# A minibinder on the sheet and flanking helices of a short-chain dehydrogenase/reductase

The surface covered by this binder centred on a β-strand of the target, a short-chain dehydrogenase/reductase (SDR) from leotiomyceta. On one side lay the target's N-terminal loop and first helix, and on the other a long loop and further helices. The 83-residue minibinder met them with a strand and two helices. All structures and binding outcomes described here were computed, and none was measured in an experiment.

Target sequence: MPFPYRKVLVLGATSGIGRALASRFIAEGSRVVVVGRRQDRLDDFVAQHGADKAAGFQFDLSRIPDLPAFAARVGAAHPDLDCVLVNQGVQRILDFSKPDTVAMDDVAAEMTVNYLSAVALTRAFLPLLQQKSAPTTLM

Starting binder: HKKPAIMVNLSNIYFTLYQLFMELAEYLKQRLEKFPEGQQKAIKELIDSLKKMGKKMYELYIEKNKKFEEEVLEFIEEAKRNS

Each mutant was made from the parent sequence, meaning the best design up to that point. Substitutions always refer to the binder.

## The central strand and the first helix

In I6F/T16S, the replaced Ile6 had rested against target Val84, Val86, Thr122 and Thr136, while Thr16 had touched target Glu110 and Met111 and hydrogen-bonded to Asn114. The pair was predicted to be neutral. Binder Phe6 reached target Leu126 and Leu129, and Ser16 gave up target Met111 but bonded to Glu110, so gains and losses may have balanced.

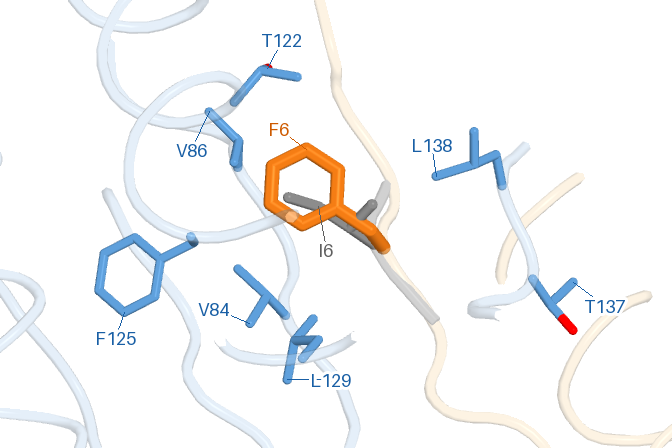
I6F (old side chain gray, new one orange) is shown among target residues in blue, including Val84, Val86, Thr122 and Leu129. Here and below, any dashes link polar atoms that lie close in one sampled model; the discussion ignores those that don't recur across predictions.

N9L/I13D/K80M replaced binder Asn9, hydrogen-bonded to target Val86 and Asn87; Ile13, lying against target Met111 and Tyr115; and Lys80, salt-bridged to target Glu28. This mutant ranked far worse. It could not be placed reliably on the target, so no new contacts could be read. A carboxylate in a nonpolar site, or loss of the Asn87 bond, were plausible causes.

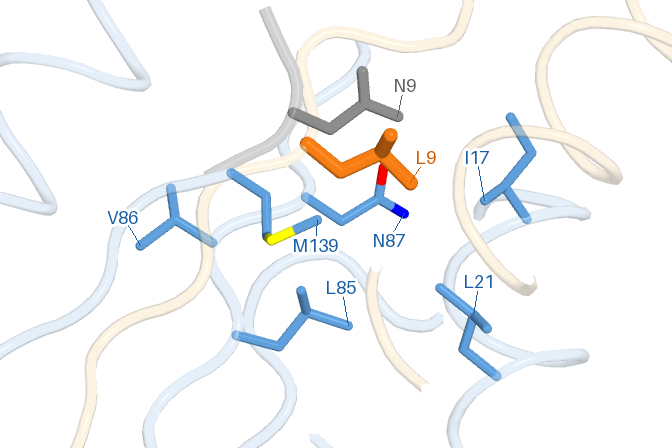
N9L is shown with target Ile17, Leu85, Val86 and Asn87.

I13Y/R31L revisited the isoleucine beside target Met111 and Tyr115 and removed an arginine paired with target Asp100. Predicted affinity was essentially unchanged. Binder Tyr13 kept both partners, whereas Leu31 made no lasting contact. Position 13 apparently had room for a ring, and the salt bridge seemed dispensable.

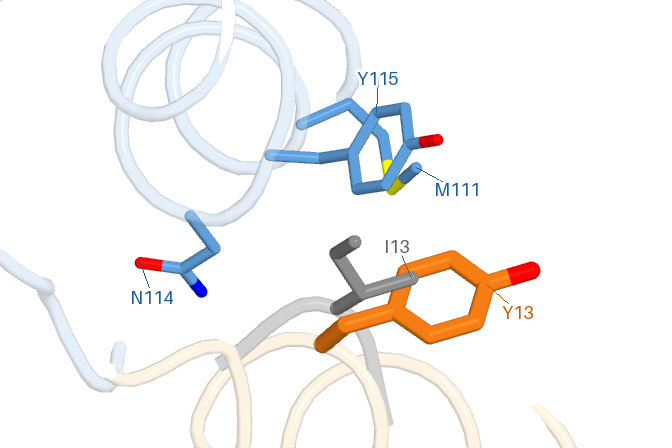
I13Y appears beside target Met111, Asn114 and Tyr115.

## The second helix and its neighbours

A5F/V72I/I76W enlarged binder Ala5, backbone-paired with target Asp82 and Val84; Val72, against target Leu21, Phe25 and Leu85; and Ile76, against target Phe3, Phe25 and Glu28. The predicted loss was large. No dependable model of the complex emerged. Crowding was a reasonable guess, since closely fitted surfaces have little room for extra atoms, but no single substitution could be blamed.

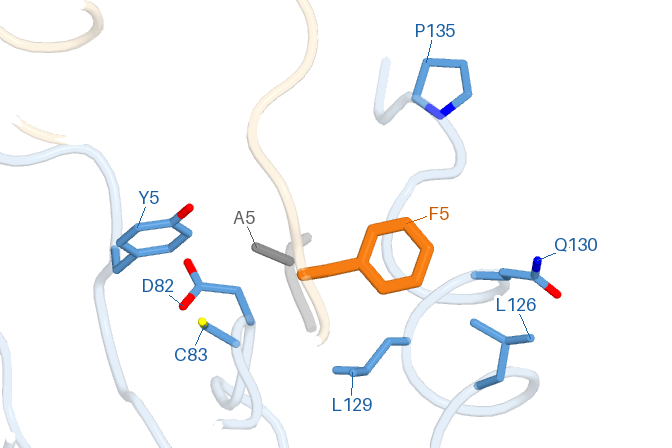
A5F is drawn with target Tyr5, Asp82, Cys83 and Leu129.

M22W/F68V altered a first-helix methionine that touched target Phe96 and a second-helix phenylalanine that covered target Ile17 and Leu85. The predicted effect was negative. Binder Trp22 found no stable partner, Val68 only grazed the target, and Val72 lost target Leu85. The short valine probably left a gap where the ring had been, although the tryptophan may have contributed.

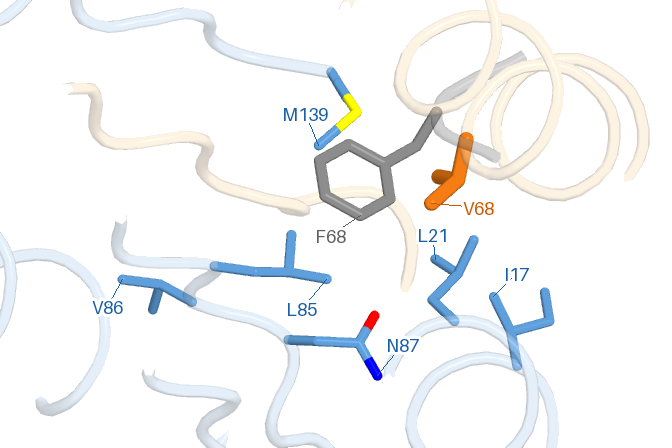
F68V is shown near target Ile17, Leu21, Leu85 and Met139.

Before M7F/Q19K/M22I, binder Met7 lay on target Leu85, Gln19 touched target Leu94 and bonded to the Arg92 backbone, and Met22 met target Phe96. The mutant ranked level with the parent sequence. Binder Phe7 preserved the strand pairing and added target Met139, Lys19 formed a salt bridge with target Glu110, and Ile22 fell out of contact. These changes may have offset one another.

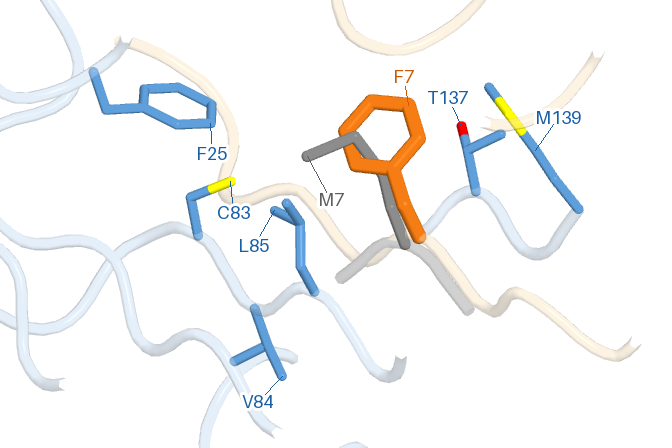
M7F appears with target Phe25, Cys83, Leu85 and Met139.

F15Q/F75W exchanged two binder rings, Phe15 against target Gln91 and Phe75 against target Phe3 and Tyr5. Neither a gain nor a loss was predicted. Binder Trp75 extended to target Phe25, Cys83 and Met139, but Gln15 disengaged and Asn12 lost its hydrogen bond to target Gln91. Better burial at one site perhaps paid for loosening at the other.

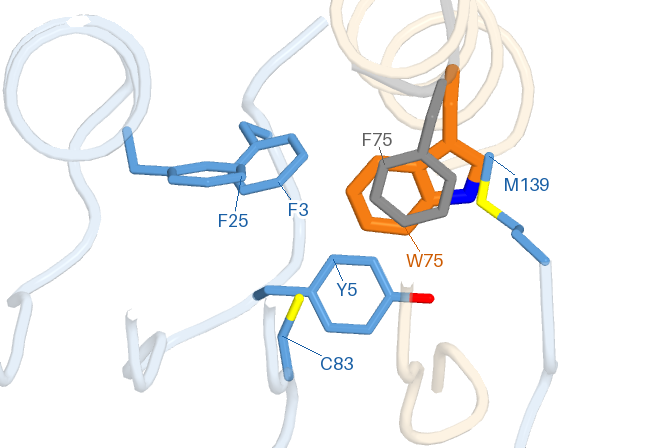
F75W is shown among target Phe3, Tyr5, Phe25 and Cys83.

## The strand edges and the target's long loop

V8G/E23V/F75Q changed binder Val8, which touched target Val86; Glu23, which lay against target Phe96 and Val102; and Phe75, beside target Phe3 and Tyr5. The combination was predicted to be neutral. Binder Val23 added target Leu94 and Pro99, Gly8 made backbone bonds to target Thr137 and Met139, and Gln75 merely brushed target Tyr5. A better nonpolar match at position 23 could have been masked by the packing surrendered elsewhere.

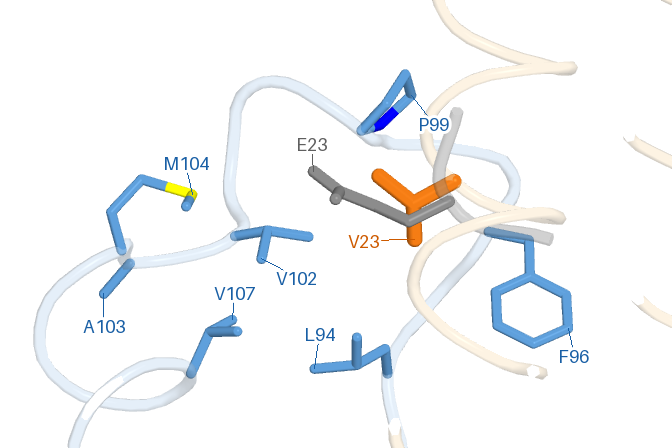
E23V is drawn with target Leu94, Phe96, Pro99 and Val102.

A5W/M7F/K80E replaced two strand residues, Ala5 beside target Tyr5 and Met7 on target Leu85, and reversed the charge of the lysine paired with target Glu28. Predicted affinity was lower. Binder Trp5 reached target Leu126, Leu129 and Gln130 but lost the backbone bond to Asp82, while Phe7 added target Cys83. Binder Glu80 paired with target Arg24 yet sat near the similarly charged Glu28. Disturbed strand pairing or repulsion may have outweighed the added contacts.

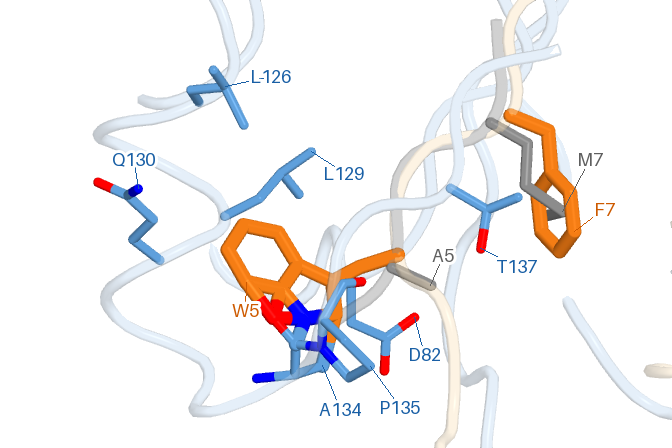
A5W and M7F are shown with target Asp82, Leu126, Leu129 and Pro135.

T16Y/I76K involved both binder helices, where Thr16 had nestled among target Glu110, Met111 and Asn114, and Ile76 among target Phe3, Phe25 and Glu28. It was predicted to be strongly deleterious. The binder had no trustworthy placement, leaving only chemical inference: tyrosine may have been too large for its site, or lysine too costly to bury against aromatic rings.

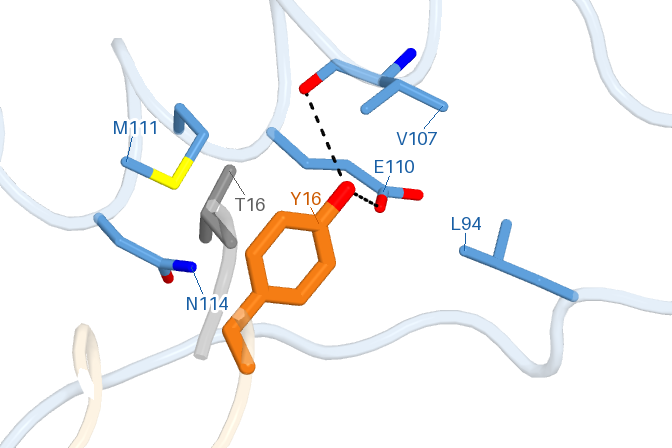
T16Y appears near target Val107, Glu110, Met111 and Asn114.

In P4Y/V72S/K80V, the outgoing Pro4 had touched target Leu129, Val72 had contacted target Leu21, Phe25 and Leu85, and Lys80 had paired with target Glu28. The mutant ranked worse. Binder Tyr4 spread over target residues from Leu126 to Pro135, but Ser72 retained only target Leu21, and the salt bridges from binder positions 2 and 80 disappeared. The new peripheral packing apparently did not make up for these losses.

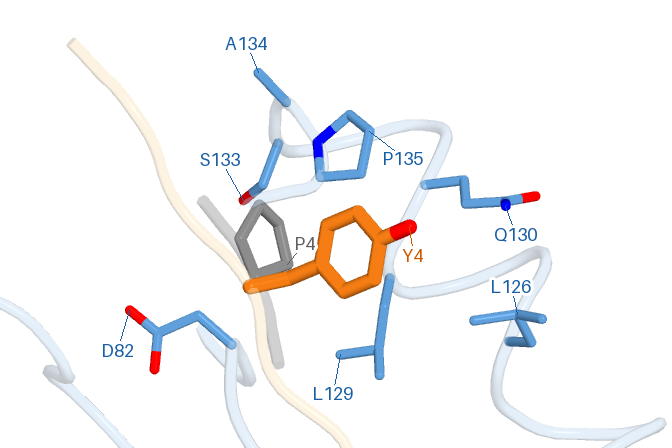
P4Y is shown with target Leu126, Leu129, Gln130 and Pro135.

T16S/E23L shortened the threonine that met target Glu110, Met111 and Asn114, and replaced the glutamate lying on target Phe96 and Val102. The result was a predicted gain, and this mutant became the parent sequence. Binder Leu23 contacted target Leu94, Phe96, Pro99 and Val102, while Ser16 kept its bond to target Asn114. Leucine plausibly suited this oily patch better than a charged group that prefers water. Neither substitution was tested alone, however, and both T16S and the similar E23V had appeared in neutral mutants.

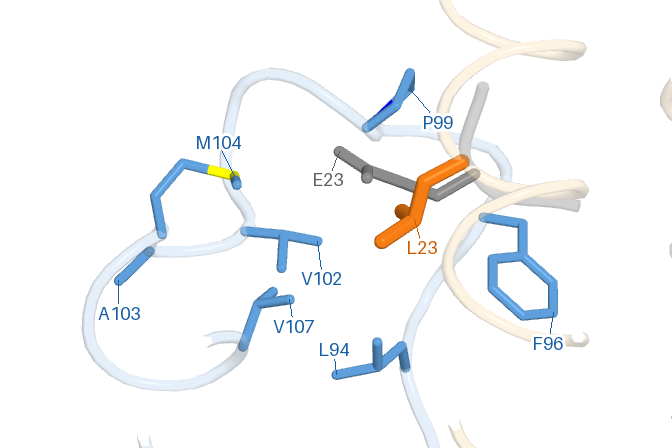
E23L is drawn among target Leu94, Phe96, Pro99 and Val102.

## The two faces of the shared sheet

I6F/R31H changed binder Ile6, now against target Val84, Val86, Thr122, Leu129 and Leu138, and Arg31, which no longer had a consistent partner. The ranking hardly moved, and the parent sequence was retained. Binder His31 hydrogen-bonded to target Asp100. Binder Phe6 gained target Leu126 but lost Leu138 and the backbone bonds to Thr137 and Met139, which suggested an even trade.

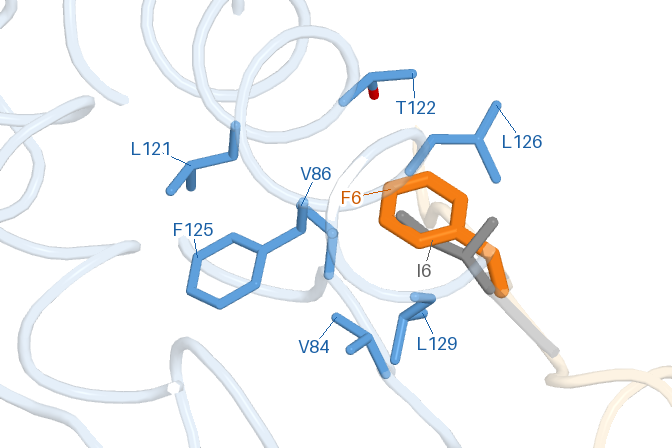
I6F appears with target Val84, Val86, Thr122, Leu126 and Leu129.

A5K/I6V/I76E replaced binder Ala5 beside target Tyr5, Ile6 in the pocket around target Val84 and Thr122, and Ile76 against target Phe3, Arg24, Phe25 and Glu28. Predicted affinity was much lower. Binder Lys5 kept alanine's contacts, but Val6 touched only target Leu126. Binder Glu76 paired with target Arg24 while losing Phe25 and facing the negative charge of Glu28. Poorer filling of both hydrophobic sites was a likely explanation.

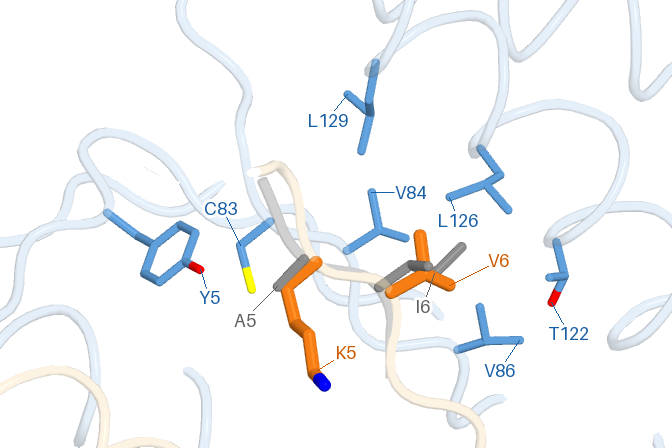
I6V and A5K are shown with target Tyr5, Val84, Thr122 and Leu126.

I6F/M7F/L10P acted on binder Ile6, in that same pocket; Met7, against target Leu85 and Met139; and Leu10, which only skimmed target Ala118. The predicted effect was positive, and all three substitutions were carried forward. Binder Phe6 met target Val84, Val86, Thr122, Phe125, Leu126 and Leu129, while Phe7 lay on target Cys83 and Leu85 with its backbone pairing intact. Binder Pro10 had no persistent contact, though proline often suits the start of a helix. Neither phenylalanine had brought a gain in earlier combinations, so the benefit may have come from their pairing, from the proline, or from both.

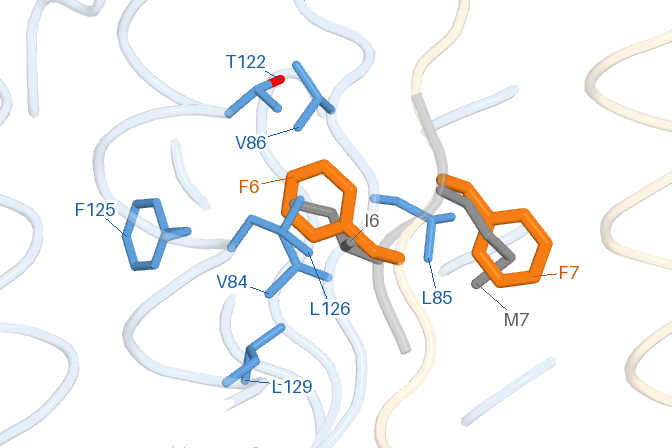
I6F and M7F are drawn with target Val84, Leu85, Val86, Phe125 and Leu126.

F68H/L73F/F75L altered the binder's second helix, where Phe68 had touched target Ile17, Leu85 and Asn87, Leu73 target Leu21 and Arg24, and Phe75 target Tyr5. This mutant ranked far worse and was not kept. Binder Phe73 held the same partners, but His68 made only glancing contacts and Leu75 none that lasted. As with F68V, losing the phenyl ring at position 68 was a likely cause, though it was never isolated.

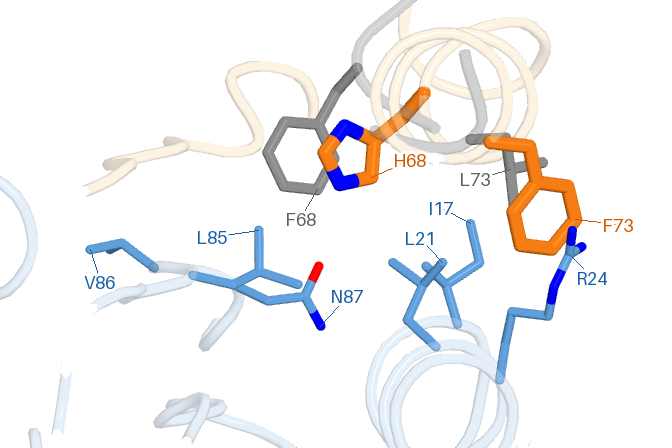
F68H and L73F appear with target Ile17, Leu21, Arg24 and Leu85.

## The whole interface

The best design combined T16S/E23L with I6F/M7F/L10P. It ranked far better than the starting binder, and its interface was predicted with confidence.

Final binder: HKKPAFFVNPSNIYFSLYQLFMLLAEYLKQRLEKFPEGQQKAIKELIDSLKKMGKKMYELYIEKNKKFEEEVLEFIEEAKRNS

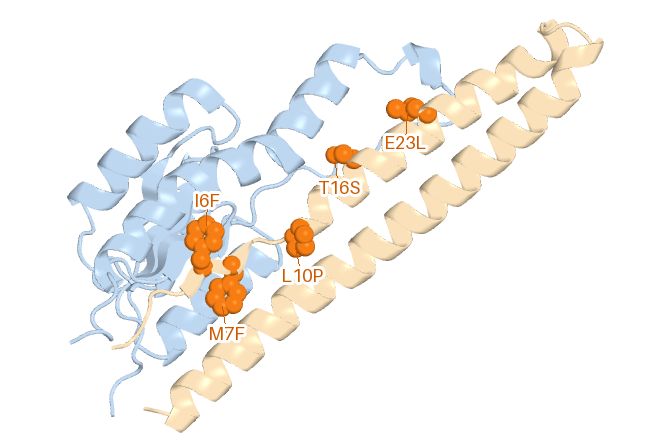
The final complex is shown with the target pale blue, the binder pale orange and side chains that differ from the start as orange spheres.

The predictions favored a binder whose backbone at positions 5, 7 and 9 paired with target Asp82, Val84 and Val86, with hydrophobic side chains on both faces of the sheet. Phenylalanines at binder positions 6 and 7 did best together and alongside Pro10. On the binder's first helix, the preferred pattern was a nonpolar or aromatic residue at 13, a small hydroxyl side chain at 16 for target Asn114, and leucine at 23 near target Pro99 and Val102. On its second helix, Phe68, Val72 and Ile76 covered target Ile17, Leu21, Phe25 and Phe3, with binder Lys80 opposite target Glu28.

Because substitutions always came in groups, the warnings were less certain for any one position. The predictions disfavored mutants with charge at binder positions 13 or 76, bulk at 5, 16 or 76, smaller or more polar residues at 68 or 72, or loss of Asn9 or Lys80. Overall, they favored keeping the strand paired and the nonpolar sites snugly filled over adding large side chains at the rim.